# Antibody Fv designs against 50S ribosomal protein L29

The target is 50S ribosomal protein L29 from Acidobacteriota.

Target sequence: MAFMGGSAYAMANSLTDGYILPSPVNLKRLTTEELRELQFEVEKLLRDLRGIIPDQADSLALQKRNQRLMRLQQALSVIASFASLRARGRA

Starting Fv, numbered sequentially along each of VH and VL: VH: EVQLVESGGGLVQPGGSLRLSCAASGYTFTSYDINWVRQAPGKGLEWVGDINPKDGSTNYNQNFKDRFTISRDKSKNTAYLQMNSLRAEDTAVYYCAREDSTDGVIGALDYWGQGTLVTVSS VL: DIQMTQSPSSLSASVGDRVTITCRASESLSFHGKNYLNWFQQKPGKAPKLLIYSASSLESGVPSRFSGSGSGTDFTLTISSLQPEDFATYYCHQVLLLPWAFGQGTKVEIK

Predicted starting complex, target first:
Amino acid sequence: MAFMGGSAYAMANSLTDGYILPSPVNLKRLTTEELRELQFEVEKLLRDLRGIIPDQADSLALQKRNQRLMRLQQALSVIASFASLRARGRA
Amino acid sequence: EVQLVESGGGLVQPGGSLRLSCAASGYTFTSYDINWVRQAPGKGLEWVGDINPKDGSTNYNQNFKDRFTISRDKSKNTAYLQMNSLRAEDTAVYYCAREDSTDGVIGALDYWGQGTLVTVSS
Amino acid sequence: DIQMTQSPSSLSASVGDRVTITCRASESLSFHGKNYLNWFQQKPGKAPKLLIYSASSLESGVPSRFSGSGSGTDFTLTISSLQPEDFATYYCHQVLLLPWAFGQGTKVEIK
């Protein structure tokens, strides 16, 4: 099993930038351990982005930041939900 | 135009081996997963497994994992199904199908080949 | 594994009839607002053809008399006015969890 982009970090960045969408069909190849690695990288990117305060007068920077935050939050939700679903459905 | 063509089917004895090919054309081969699906005579459809042609990663229906191997050759735009230790119950038409999971489409097998028949009998 | 059960196994109907086929999954196929269920048509001697994806979205080139509905565990394929070319077997297909699985099929015969 391999991450899209070759690593959990690369896949997390692609999710952040909207090049891939988080979904069961994109996650199906990842092992439970790989899902945890991806979740960790997404959490790290989310934490890092929250720590950067953009210039409030720069509306394009604010918009881009908000889009990336939303994508990361959605990706985290989907990854966690899918991991839980896969664990419960196979129990 | 998108086209998938299976080949390599035929008559084989129990315990034998056979390699099926799925030649793809009319689209970017590495952008869509290839799925193998089989259908025994008079029966329904059974998912065999899939391959991501970009990196070669696979998933298998566990009923086949020890006997069947999916692979691909990017330079030939071709996926393969290697079947070993064949049994009479493996007699089926084998299809390859393209999986559209782009842009939020949900696992749609949108193009199929015409299938190749594998008959396992003595 | 997710089990898929179709009903009926077969039916006979006349041209112009409204036909409904049901598909039940052993577990919900809903995940984050989407239903991971597709429908296929297969004519004798031919490969399956995709009709409906995401439970209700019509594939390009498929006649509008075909429609899909349902959510969760219960799904329906409807043919609003059956045509002679609709003689085929219809399959539902779940794509939420591996192994992916098809229903056993519903054979539609035209009188």
């Amino acid at each position: 099993m391999a991450f899209m982009g070759g690593s959990a970090y690369a896949m997390a960045n692609s999710l952040t930038d909207g090049y891939i969408l988080p979904s069961p069909v994109n996650l199906k190849r990842l092992t439970t351990e790989e899902l945890r690695e991806l979740q960790f990288e997404v959490e790290k990117l989310l934490r890092d982005l929250r720590g950067i305060i953009p210039d409030q007068a720069d509306s394009l920077a604010l918009q881009k930041r908000n889009q990336r935050l939303m994508r990361l939050q959605q990706a985290l939700s989907v990854i966690a939900s899918f991991a839980s679903l896969r664990a419960r459905g196979r129990a | 135009e998108v086209q998938l063509v299976e080949s390599g089917g035929g008559l084989v004895q129990p315990g034998g081996s056979l390699r099926l090919s799925c030649a793809a054309s009319g689209y970017t081969f590495t952008s869509y997963d290839i799925n193998w699906v089989r259908q025994a005579p008079g029966k329904g459809l059974e998912w065999v497994g899939d391959i991501n042609p970009k990196d070669g990663s696979t998933n298998y229906n566990q009923n086949f994992k020890d006997r069947f191997t999916i692979s691909r050759d990017k330079s030939k735009n071709t996926a393969y199904l290697q079947m070993n230790s064949l049994r009479a119950e493996d007699t089926a038409v084998y299809y390859c199908a393209r999986e559209d999971s782009t842009d939020g489409v949900i696992g749609a097998l949108d193009y199929w080949g015409q299938g190749t028949l594998v008959t396992v009998s003595s | 594994d997710i089990q898929m059960t179709q009903s009926p196994s077969s039916l006979s109907a006349s041209v112009g009839d409204r036909v409904t086929i049901t598909c039940r999954a052993s577990e919900s196929l809903s995940f984050h607002g989407k239903n991971y269920l597709n429908w296929f048509q297969q004519k004798p001697g031919k490969a399956p053809k995709l009709l409906i994806y995401s439970a209700s979205s019509l594939e390009s080139g498929v006649p509008s008399r075909f429609s899909g509905s349902g959510s969760g565990t219960d799904f329906t394929l409807t043919i609003s006015s059956l045509q002679p070319e609709d003689f085929a077997t219809y399959y539902c297909h779940q794509v939420l969890l591996l192994p992916w699985a098809f229903g056993q099929g519903t054979k539609v015969e035209i009188k």

All complex structures and effects on binding described here are computed predictions, not measurements.

## 1. VH N59D and VL L97Y

VH N59, in CDR-H2, only grazes target K28 and R29, while VL L97, in CDR-L3, packs against the helical target residues F82, L85 and R86. With both mutated, the design comes out far behind the starting Fv in the prediction, and neither mutation is kept.

No reliable pose emerges, so the new contacts are unknown. Tyrosine may be too bulky for the leucine's site, but the two mutations cannot be judged separately.

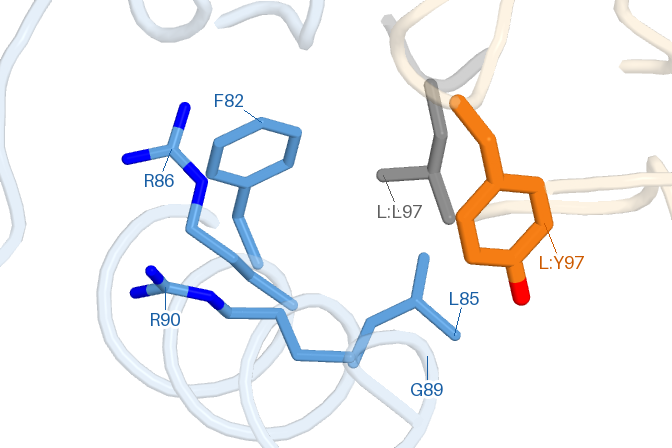
VL L97Y near target F82, L85 and R86, with the old side chain in gray, the new one in orange and target residues in blue. Each close-up shows one of several predicted models, with close polar atoms joined by dashes; the discussion ignores those that don't recur across predictions.

## 2. VH N59V

The same CDR-H2 asparagine, at the fringe of target K28 and R29, is now replaced alone by valine. Predicted binding is improved, and this design becomes the baseline.

VH V59 packs against target R29. Arginine has a hydrocarbon stem beneath its charged tip, and a small nonpolar side chain probably suits that stem better than an amide does.

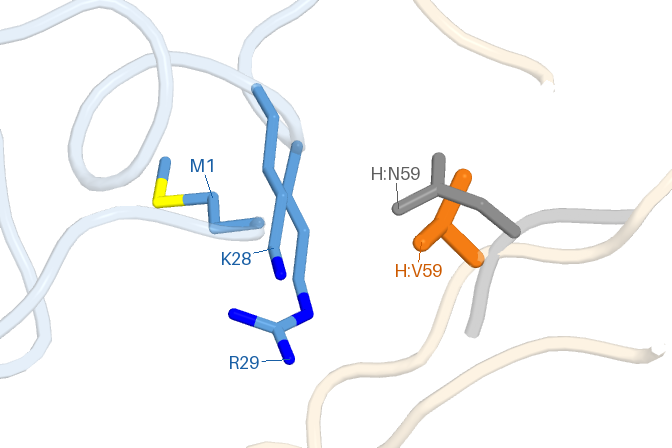
VH N59V with target M1, K28 and R29.

## 3. VH D103Y and VL K34Y

VH D103, in CDR-H3, brushes the target loop residue L21, and VL K34, in CDR-L1, has no consistent target contact. Replacing both with tyrosine leaves predicted binding essentially unchanged, so the baseline stands.

VH Y103 packs on target L21, while VL Y34 still makes no lasting contact. The added packing may be worth little, or the other mutation may offset it.

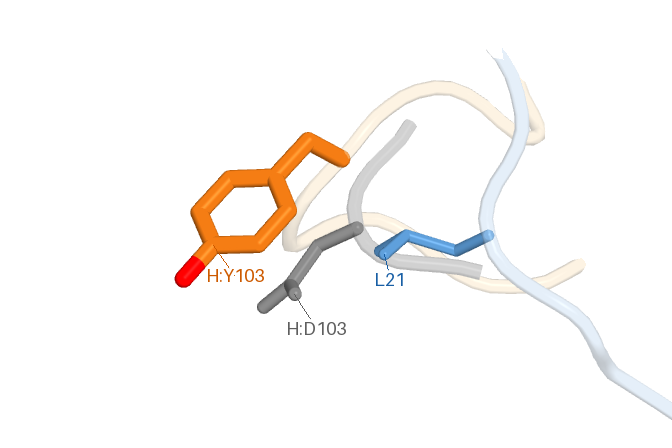
VH D103Y beside target L21.

## 4. VH D33T and VH S101D

In the baseline, VH D33 of CDR-H1 forms salt bridges with target K28 and R29, and VH S101 of CDR-H3 rests on target V25. The pair of mutations is predicted to be helpful, and both are carried forward.

VH T33 only skims target R29, and VH D101 has no persistent contact, but VH S57 gains a hydrogen bond to R29. With VH D50 and E99 also serving this basic patch, D33 may be dispensable, and its removal could let R29 settle differently. The contacts explain the gain only in part, and neither mutation can be credited alone.

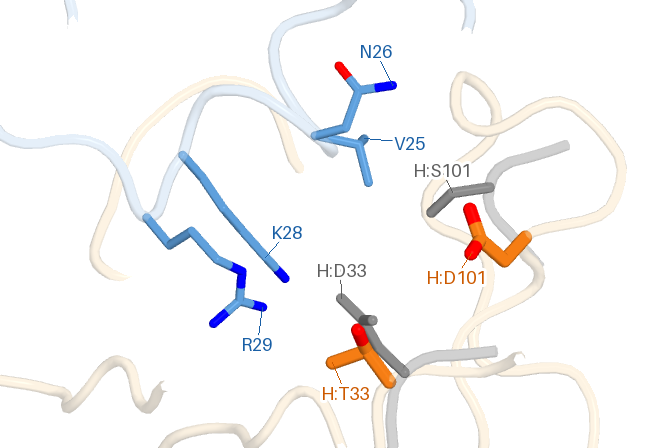
VH D33T and S101D with target V25, N26, K28 and R29.

## 5. VH V105Y and VL Y36L

VH V105, in CDR-H3, lies against target S23, and VL Y36, in CDR-L1, covers target P24 and V25. Together the mutations are predicted to be harmless but no advance, and neither is retained.

VH Y105 contacts target S23 and P24, and VH G104 gains a backbone-to-backbone hydrogen bond with target V25. The smaller VL L36 keeps P24 but loses V25, so gains and losses may cancel.

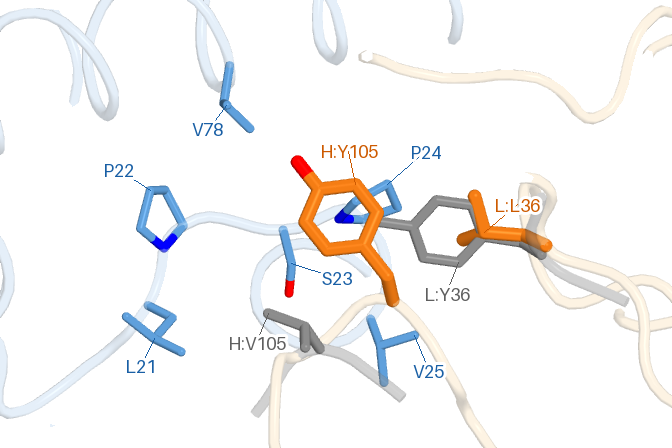
VH V105Y and VL Y36L with target L21, S23, P24 and V25.

## 6. VH D103Y and VH V105Y

These CDR-H3 mutations are now combined, replacing the aspartate that brushes target L21 and the valine that packs on target S23. The design comes out ahead in the prediction and is the new baseline.

VH Y105 spreads across target M4, I20, L21, V25 and N26, and makes a backbone hydrogen bond to S23. VH Y103 has no stable contact. A broad ring on this largely nonpolar surface is a plausible source of the gain. However, Y105 does not sit this way in design 5, so its placement may depend on VH Y103, VL Y36 or both.

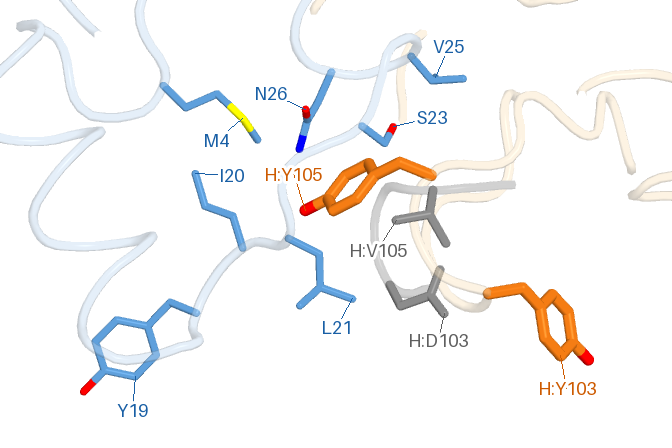
VH V105Y and D103Y with target M4, I20, L21, S23, V25 and N26.

## 7. VH S57G and VH Y105N

VH S57, in CDR-H2, hydrogen-bonds to target R29 through both backbone and side chain, and VH Y105 covers target M4, I20, L21, V25 and N26 while bonding to S23. Predicted binding is reduced, and the baseline is kept.

VH G57 preserves only the backbone bond, and VH N105 reaches only target V25 and N26. Losing either the serine hydroxyl or the aromatic surface could account for the decline.

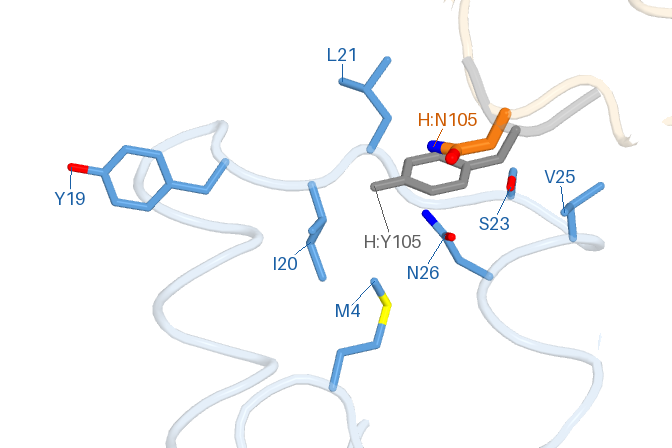
VH Y105N with target M4, I20, L21, S23, V25 and N26.

## 8. VL K34Y

VL K34, which has no regular contact with the target, is this time mutated on its own. The change is predicted to be harmful and is dropped.

VL Y34 does not engage the target either, yet VH Y105 loses its packing on target M4 and I20 and its bond to S23. The effect appears indirect, perhaps through the positioning of CDR-H3. That would fit design 3, which has no Y105 contacts to lose.

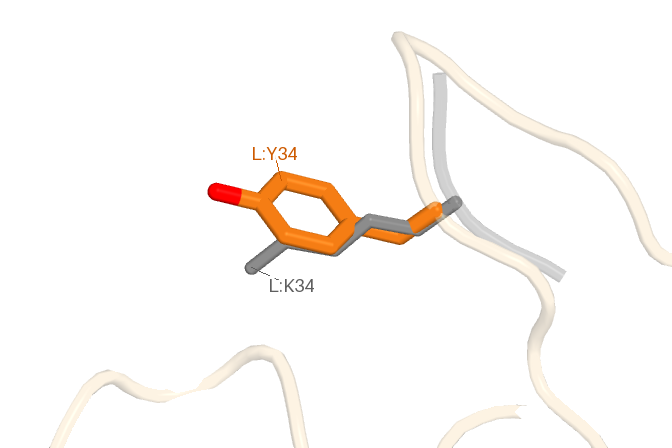
VL K34Y, with no target residue close enough to be drawn.

## 9. VL L96M and VL L98Q

In CDR-L3, VL L96 spans target P24 and L85, and VL L98 lies along target K28. The prediction puts this design far behind the baseline, and both leucines stay.

VL M96 keeps only P24, and VL Q98 hardly reaches K28. VH Y105 again loses target M4, I20 and the S23 bond. Flexible methionine and polar glutamine probably fit these surfaces less well than leucine, though their separate costs are unknown.

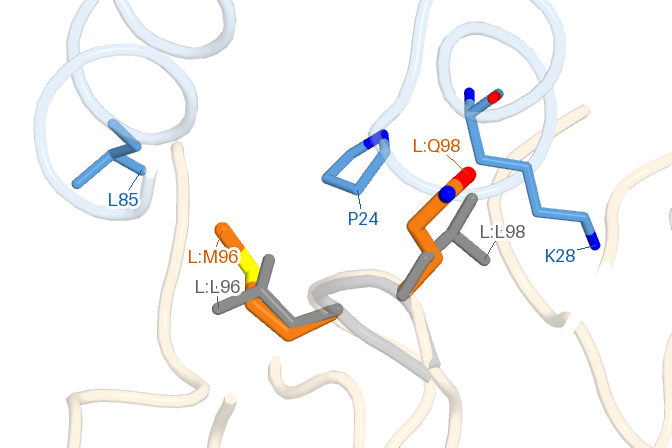
VL L96M and L98Q with target P24, K28 and L85.

## 10. VH G107I

VH G107, in CDR-H3, makes only marginal contact with target V25. With isoleucine here, predicted binding is greatly reduced, so glycine is retained.

VH I107 packs on target P24, V25 and K28, and new contacts appear elsewhere, including VH D101 with target V25 and VL L98 with target R29. However, the salt bridge from VH D50 to K28 breaks, and VH Y105 leaves target M4 and I20. The branched side chain seems to wedge into a tight space, displacing interactions worth more than those it adds.

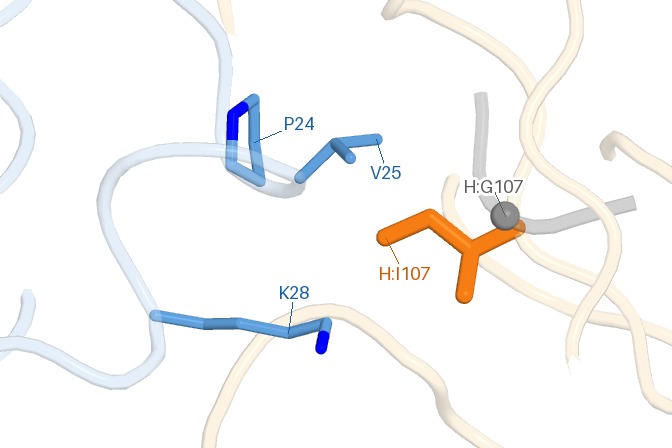
VH G107I with target P24, V25 and K28.

## 11. VH N52S

VH N52, in CDR-H2, sits at the edge of target R29. Serine makes no appreciable difference to predicted binding, and the baseline remains.

VH S52 touches R29 just as lightly, suggesting that either small polar residue will serve at this peripheral position.

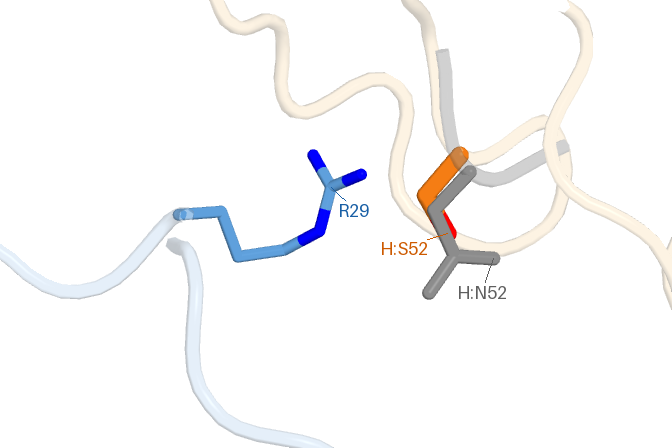
VH N52S beside target R29.

## 12. VL L96V

The CDR-L3 leucine between target P24 and L85 is shortened to valine. This design comes out behind in the prediction and is set aside.

VL V96 holds P24 but loses L85, and VH Y105 loses target M4, I20 and V25. The longer methionine also misses L85 in design 9, so leucine's shape probably matters as well as its reach.

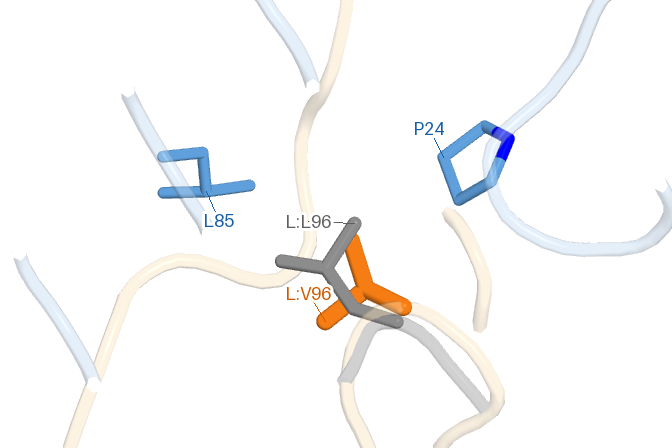
VL L96V with target P24 and L85.

## 13. VL W100R

VL W100, in CDR-L3, packs against target V25 and K28. Arginine is predicted to be very harmful and is not carried forward.

VL R100 places a positive charge near target K28, and the pose shifts. VL E27 and L98 pick up contacts at the target's C-terminal end, around R90, while VH S57 loses a hydrogen bond to target R29 and VH Y105 loses target M4 and I20. Charge repulsion and loss of the indole surface likely both contribute.

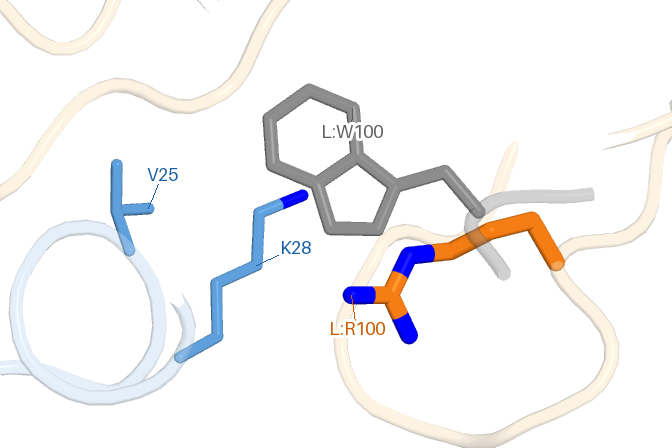
VL W100R with target V25 and K28.

## 14. VH V59N and VH Y105F

VH V59, which packs on target R29, reverts to asparagine, and VH Y105, lying across target M4, I20, L21, V25 and N26, loses its hydroxyl. Predicted binding is sharply reduced, leaving the baseline in place.

VH N59 again only grazes target K28 and R29, and VH F105 holds no steady contact. Design 2 suggests that the reversion bears some of the cost, so phenylalanine cannot take all the blame.

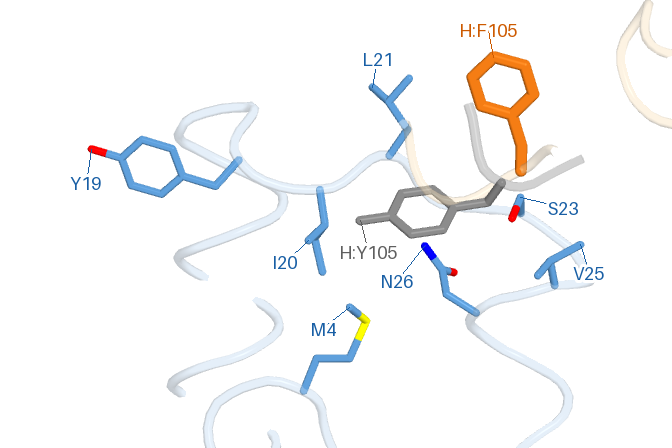
VH Y105F with target M4, I20, L21, S23, V25 and N26.

## 15. VH G104V and VH Y105F

The same tyrosine becomes phenylalanine alongside a mutation of VH G104, which lightly touches target L21 and S23. The design falls behind the baseline in the prediction, and neither mutation is adopted.

VH V104 has no consistent contact. VH F105 keeps target M4, V25, N26 and the backbone bond to S23, but loses I20 and L21, although VH Y103 now packs on L21. Phenylalanine can thus fill part of the site. The deficit may reflect the missing hydroxyl, lost glycine flexibility or both.

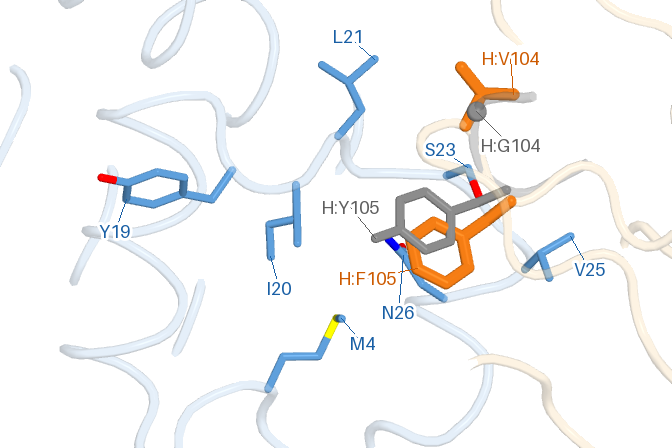
VH Y105F and G104V with target M4, I20, L21, S23, V25 and N26.

## Final design and target preferences

Design 6 is the best overall, carrying VH D33T, N59V, S101D, D103Y and V105Y with VL unaltered. Its predicted binding is greatly improved over the starting Fv, and its interface is modelled with confidence.

Final sequence: VH: EVQLVESGGGLVQPGGSLRLSCAASGYTFTSYTINWVRQAPGKGLEWVGDINPKDGSTVYNQNFKDRFTISRDKSKNTAYLQMNSLRAEDTAVYYCAREDDTYGYIGALDYWGQGTLVTVSS VL: DIQMTQSPSSLSASVGDRVTITCRASESLSFHGKNYLNWFQQKPGKAPKLLIYSASSLESGVPSRFSGSGSGTDFTLTISSLQPEDFATYYCHQVLLLPWAFGQGTKVEIK

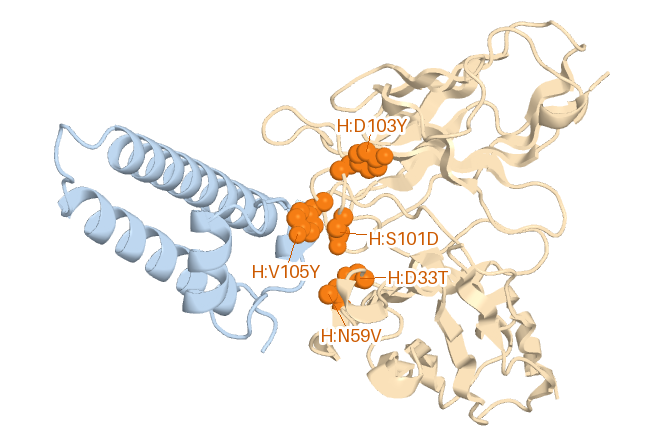
The final complex, with the target in pale blue, the Fv in pale orange and side chains that differ from the start as orange spheres.

At target K28 and R29, the predictions favor a mix of charge pairing and packing. VH D50 and E99 supply salt bridges, VH S57 supplies hydrogen bonds, and VH V59, VL L98 and VL W100 provide nonpolar surface.

The patch of target P24, V78, F82 and L85 is met by aromatic and aliphatic side chains from VL F31, Y36, L96 and L97, with VL H32 hydrogen-bonding to target S81. Of these, only Y36, L96 and L97 are varied, and only L96 alone, where leucine is preferred. Around target M4, I20, L21 and V25, the predictions favor tyrosine at VH 105, in the company of VH Y103 and VL Y36.

They disfavor positive charge at VL 100, bulk at VH 107, a shorter side chain at VL 96 and, once VH Y105 is in place, tyrosine at VL 34. Many designs that fall behind also loosen the hold of VH Y105 on target M4 and I20, so new contacts are best weighed against those they displace.